An exposed tryptophan marked the binding site on the superinfection exclusion protein, lying on a strand near a proline-containing loop and an acidic stretch of helix and loop. The binder was an antibody Fv, numbered here sequentially along each chain. All structures and changes in binding came from computation, not experiment.

Target sequence: MKLRVWHIPQVPMKPFIVEVGSVEEGVRMMDALADYDAFQYDNNIKPDYCNANGLQMFDESLTDQDLEDMELDDRWIDWYSECQCYDDPREYLESLKEETTAA

Starting antibody: VH: QVQLVQSGAEVKKPGSSVKVSCKASGYGFRRSVIHWVRQAPGQGLEWMGEILIMNDRTDYNQRFKGRVTITADESTSTAYMELSSLRSEDTAVYYCARWNLLRGGRIGIWGQGTLVTVSS VL: DIVMTQTPLSLSVTPGQPASISCRSSQSVVDEDGDDLLHWYLQKPGQSPQLLIYEASNRYSGVPDRFSGSGSGTDFTLKISRVEAEDVGVYYCMQSLDKPPTFGQGTKLEIK

Predicted starting complex, target first:
């Protein structure tokens, strides 16, 4: 499963894209990018910021018609867990910790 | 299919408020910026404000001086625009429109419009 | 606010002939990546606006190739190579670089 993070440091602008190898890496990357915006602001590197980010997964099964219907430019869609129980990567990771602790 | 369906026409008295709904269907509501644009009879388009769904961040056109409130409910995929202290010049068609945050500043999907008539 | 000025405000065109609409912004609408955040809409009679051209020159999905956009910075043009009856309506340019986003005053296209 191919995963990537998108990050917009100042909405609206084009996203900064980073491929990641896991959901855990994706969450760490998103947090680091957001924290870096705050760091730059706090140190007078930039005058303000308004960021947003998210985790995507690549779905090679989407057709060109699917892309049009979904208003997408490519086959990267919002991440969801394999069981489709989670669409928030942080909640998903927390659920895995609970399983590990119980074991 | 991404679509926006708005609530029906309303007739209001001056001094009252109106709340127009905009229900989204299809993929990507959370990554949407929902814009509100109005058009008075025979006139052009005027941007009123927007909401970024994923974090509820709003921005408003200062011409409305705090009379506009934009909200959203992710559980129903619905955005709302409320205009208070209505005046006869607020008679217009009110549109919601969707921008996919990742598709660069293009507003590609519009609701059908909601006519709000303000008369005594 | 960035003021968007369209010319002409009204246009009467014989079917099959070309049409050209100009849009000028009071300041540059180019973002940091060099993209022109200038978009063209058509509002057909009794309908909501529909996107034709985004970022100055890119045709939106489903828009016929007789529509084209050009220009950069502050000066932009929408062209229709062969006007058809279905092209009747009001054309608006809109900038999305600065808030508030602003529209031109519109160009009404009619068939003569």

At the start, heavy-chain R31, M54, L101 and L102 surrounded that tryptophan, target W6. Heavy-chain Y27 lay against target M70, L72, I77 and D78, while CDR-H3 and CDR-L2 supplied polar partners for target E68, E71 and D73. This design served as the first lead.

In trial 1, heavy-chain N100G/R106H with light-chain Y60P sent computed binding down. Heavy-chain N100 had hydrogen-bonded to the backbone of target E71, heavy-chain R106 had formed a salt bridge with target D73, and light-chain Y60 had hydrogen-bonded to target E71. No replacement held a lasting contact, which probably loosened the grip on the acidic stretch.

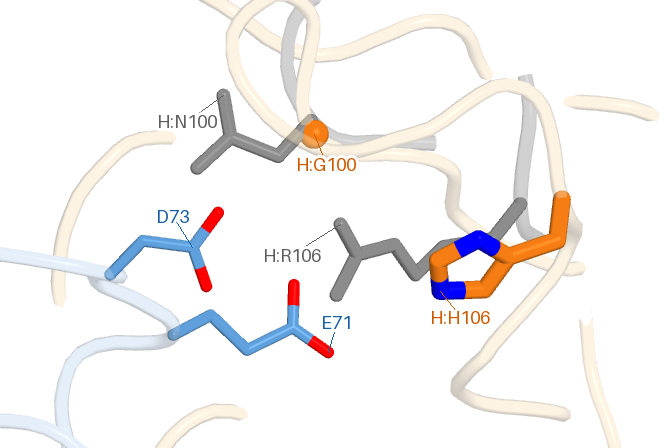
Heavy-chain N100G/R106H near target E71 and D73, with old side chains in gray, new ones in orange and target residues in blue. Throughout, dashed lines are the polar contacts of just the one model drawn; the description keeps to bonds found in a majority of the models.

Trial 2 combined heavy-chain Y27H/R57T/R103Q with light-chain S61G, and computed binding fell. The smaller histidine in CDR-H1 reached only target M70, losing the tyrosine's other packing and its hydrogen bond to the target D78 backbone. Threonine only grazed target C50, glutamine traded salt bridges with target E71 and D73 for a hydrogen bond to D73, and glycine gave up the bond to target E68.

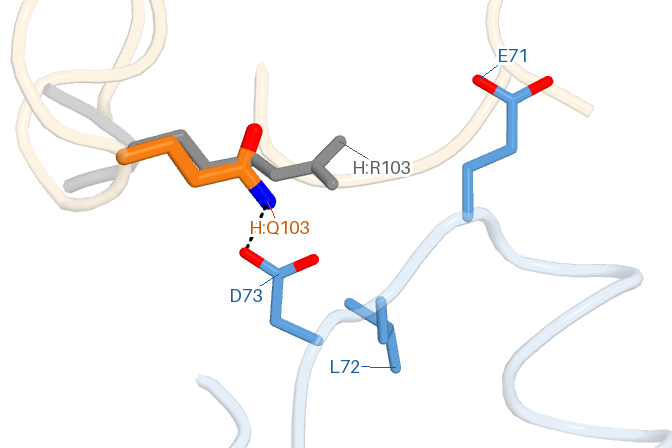
Heavy-chain R103Q beside target E71, L72 and D73.

Heavy-chain G104P alone, in trial 3, left computed binding about level and was not kept. Neither residue at this CDR-H3 position consistently touched the target, although neighboring heavy-chain R103 gained a hydrogen bond to the target E71 backbone.

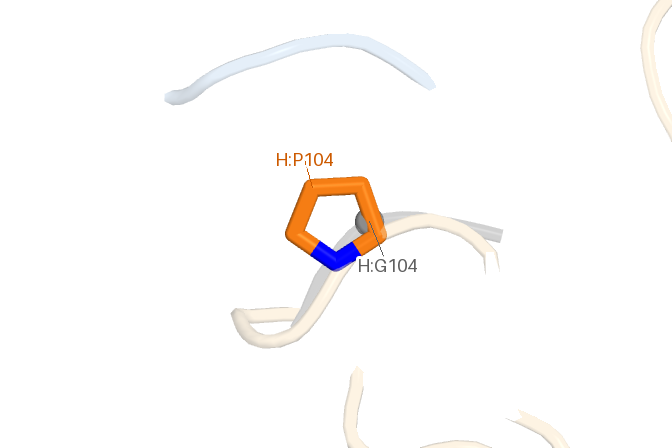
Heavy-chain G104P, with no target residue near enough to be drawn.

With light-chain E32S in trial 4, computed binding was essentially unchanged. This CDR-L1 position had no stable target partner before or after, and the starting design remained the current lead.

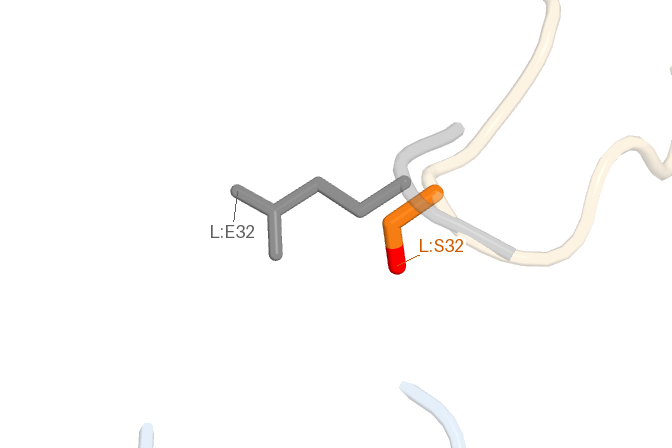
Light-chain E32S, with no target residue within drawing range.

Trial 5 introduced heavy-chain L52I/N55L/G104P with light-chain D33Q, and computed binding went up. In CDR-H2, isoleucine gained contact with target V11, and leucine settled against target A52 where asparagine had only brushed N51. The proline now met target M13, while the light-chain glutamine touched target K14 less than aspartate had. Added nonpolar packing plausibly explained the gain, and all four mutations entered the current lead.

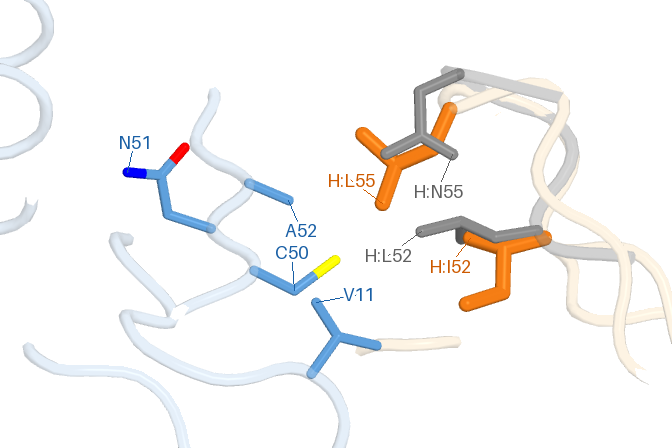
Heavy-chain N55L/L52I with target V11, C50, N51 and A52.

After heavy-chain Y27L/L102H and light-chain Y60L in trial 6, computed binding dropped sharply. Histidine preserved the packing against target W6 and P15, but neither new leucine replaced its tyrosine's contacts. Heavy-chain Q1 and V2 also lost their hold on target D69 and M70, suggesting that this edge of the interface had lifted.

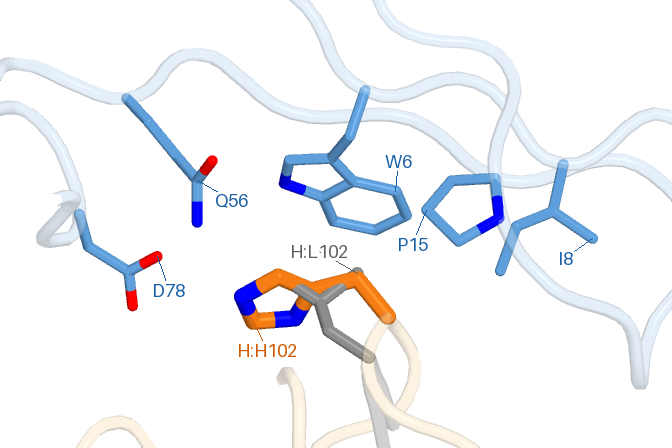
Heavy-chain L102H among target W6, I8, P15, Q56 and D78.

In trial 7, heavy-chain Y27H/P104I/R106K took computed binding far down. Isoleucine still covered target M13 and added K14, and lysine retained the salt bridge to target D73. The likelier cause was the histidine, which again touched only target M70, while heavy-chain V2 lost its backbone hydrogen bond to target D69.

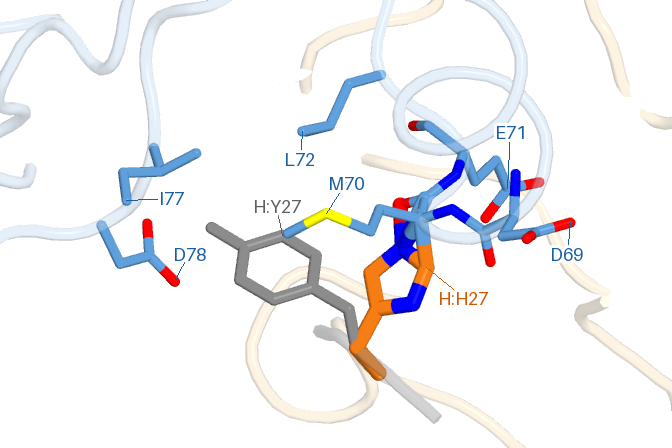
Heavy-chain Y27H with target D69, M70, E71, L72, I77 and D78.

Trial 8, heavy-chain L101I/R106I/G108Y with light-chain D35Y, lowered computed binding. Heavy-chain I101 no longer reached target I8, and the salt bridges from heavy-chain R106 to target D73 and light-chain D35 to target K14 disappeared. New contacts, including a hydrogen bond from heavy-chain Y108 to target E71, apparently did not compensate.

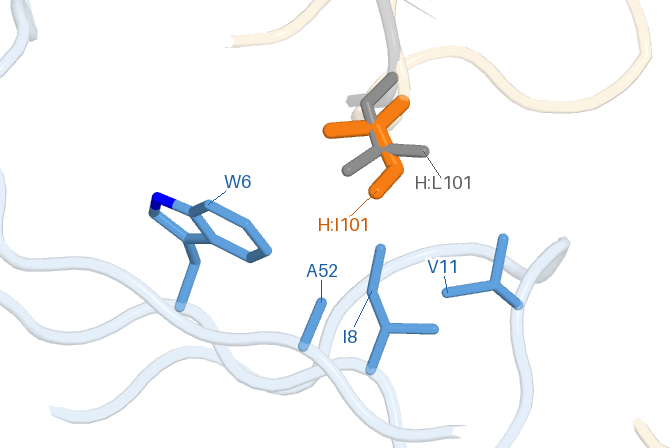
Heavy-chain L101I near target W6, I8, V11 and A52.

Heavy-chain R103Q, made alone in trial 9, raised computed binding and joined the current lead. Arginine had bonded to the target E71 backbone and formed a salt bridge with D73, whereas glutamine simply hydrogen-bonded to D73. A salt bridge from heavy-chain R98 to target E71 also vanished, so the contacts did not explain the rise. The result suggested that the fall in trial 2 came from the other mutations.

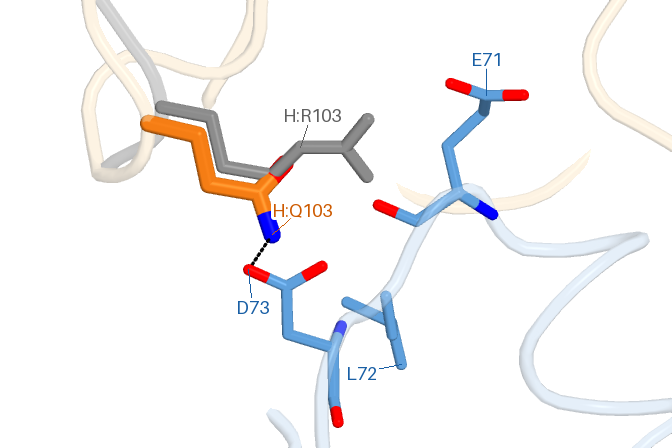
Heavy-chain R103Q facing target E71, L72 and D73.

For trial 10, heavy-chain Y27F/R31E/L55D accompanied light-chain Y60V, and computed binding fell steeply. The complex could not be modelled reliably, leaving the new contacts unknown. Plausible penalties included losing both tyrosine hydroxyls, placing a charge beside target A52, and turning the salt-bridge partner of target D78 into a repelling acid.

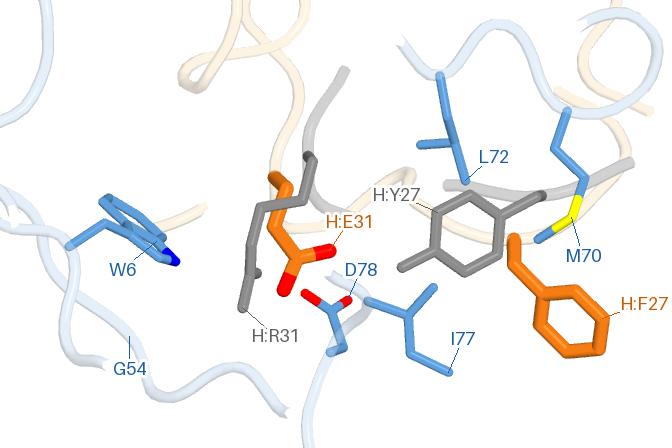
Heavy-chain R31E/Y27F with target W6, G54, M70, L72, I77 and D78.

Heavy-chain Y27N/R31Y/I109Y and light-chain Y60G made up trial 11, in which computed binding went down markedly. Asparagine and glycine kept none of the former tyrosine contacts. Heavy-chain Y31 hydrogen-bonded to target D78 but lacked the arginine's salt bridge and its contact with target W6. Heavy-chain Y109 exchanged packing against target E71 for a hydrogen bond.

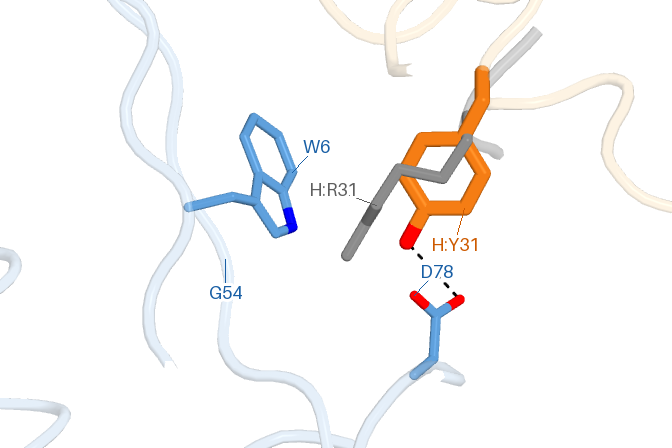
Heavy-chain R31Y beside target W6, G54 and D78.

In trial 12, heavy-chain R31H/W99I/P104F brought computed binding down. Histidine stayed against target W6 but offered D78 a hydrogen bond in place of a salt bridge, a possible source of the decline. Isoleucine lost the tryptophan's contact with target P12, and phenylalanine covered target P12 and M13 where proline had covered M13 and K14.

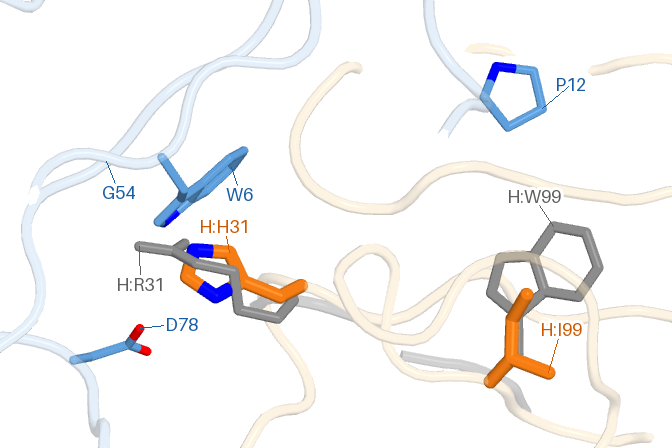
Heavy-chain R31H/W99I with target W6, P12, G54 and D78.

Trial 13 paired heavy-chain W99E/G108S with light-chain V29L, and computed binding rose. Serine added a hydrogen bond to target E71 that glycine had lacked. Neither glutamate nor leucine engaged the target, so the tryptophan's contact with target P12 seemed dispensable. Heavy-chain Q103 and light-chain Q33 gained bonds to the backbones of target E71 and K14, respectively, although heavy-chain L101 left target I8. The added hydrogen bonds may have driven the gain, and all three mutations were kept.

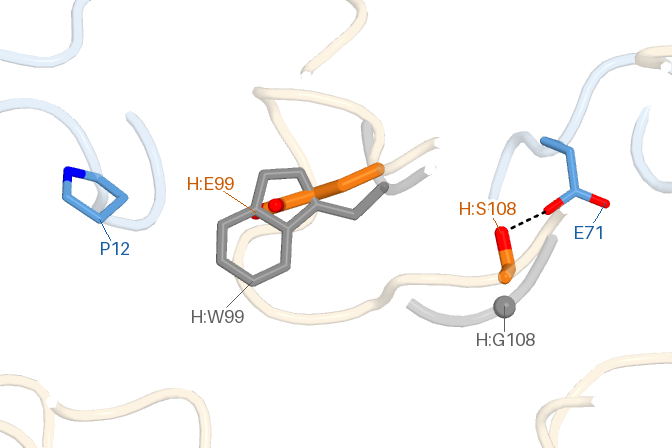
Heavy-chain G108S/W99E near target P12 and E71.

With heavy-chain N100T/P104G and light-chain Y60R/S61Q in trial 14, computed binding went far down. Threonine lost only glancing contacts, but glycine surrendered the proline's packing against target M13 and K14, and light-chain Q33 lost its packing there too. Glutamine touched target E68 without the serine's hydrogen bond. Arginine formed a salt bridge with target E71 in place of the tyrosine's hydrogen bond and packing, which evidently did not rescue the combination.

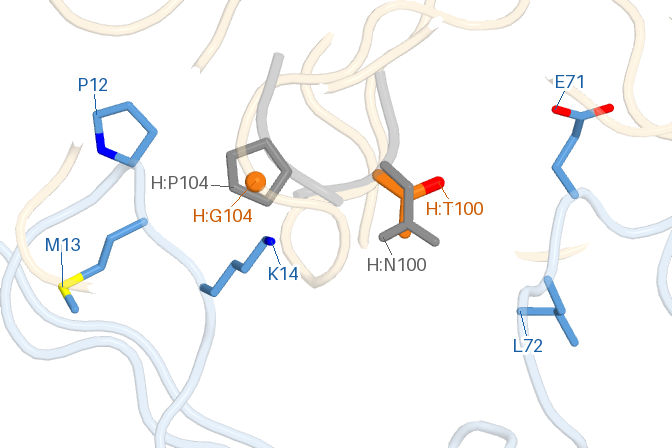
Heavy-chain P104G/N100T with target P12, M13, K14, E71 and L72.

In trial 15, heavy-chain L55N/Q103L with light-chain Q33L moved computed binding down. Restoring asparagine removed the packing against target A52. The leucines rested against target D73 and K14 but lacked the glutamines' hydrogen bonds to the target backbone. Contacts regained by heavy-chain N100 and L101 seemingly fell short of offsetting these losses.

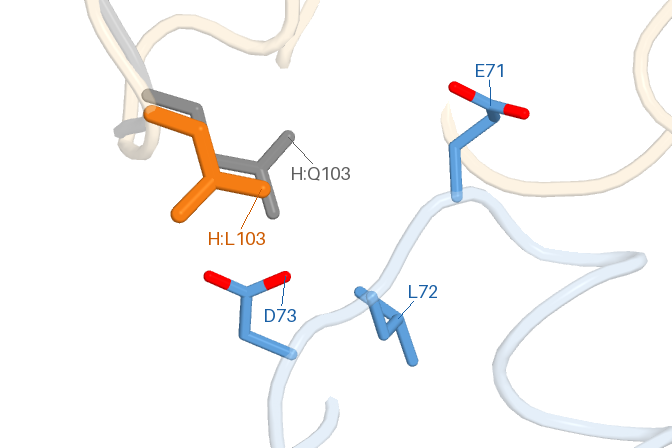
Heavy-chain Q103L beside target E71, L72 and D73.

The best design overall came from trial 13, with computed binding far above the start and a confidently predicted interface. It carried heavy-chain L52I/N55L/W99E/R103Q/G104P/G108S and light-chain V29L/D33Q.

Final antibody: VH: QVQLVQSGAEVKKPGSSVKVSCKASGYGFRRSVIHWVRQAPGQGLEWMGEIIIMLDRTDYNQRFKGRVTITADESTSTAYMELSSLRSEDTAVYYCARENLLQPGRISIWGQGTLVTVSS VL: DIVMTQTPLSLSVTPGQPASISCRSSQSLVDEQGDDLLHWYLQKPGQSPQLLIYEASNRYSGVPDRFSGSGSGTDFTLKISRVEAEDVGVYYCMQSLDKPPTFGQGTKLEIK

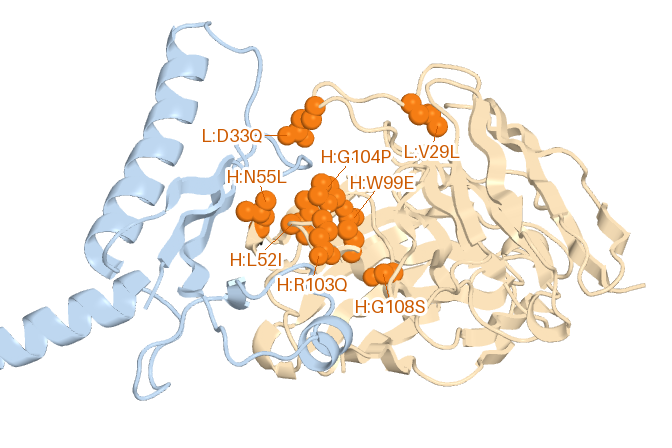
The whole final complex, with the target in pale blue, the binder in pale orange and side chains differing from the start as orange spheres.

The predictions favored a tyrosine at heavy-chain 27 spanning target M70, L72 and I77, and an arginine at heavy-chain 31 bridging target W6 and D78. Nonpolar side chains suited heavy-chain 54, 55, 101, 102 and 104, over target W6, V11, M13, P15 and A52. Around target E68 and E71, the preferred partners were neutral hydrogen-bonding residues, namely heavy-chain Q103 and S108 and light-chain Y60 and S61. Salt bridges remained from heavy-chain R106 to target D73 and from light-chain D35 to target K14, whose backbone bonded to light-chain Q33. Among these preferences, only glutamine over arginine at heavy-chain 103 was isolated by a single mutation. The predictions disfavored every combination that replaced heavy-chain Y27, R31 or R106 or light-chain Y60, or that exchanged heavy-chain L55 for a polar residue.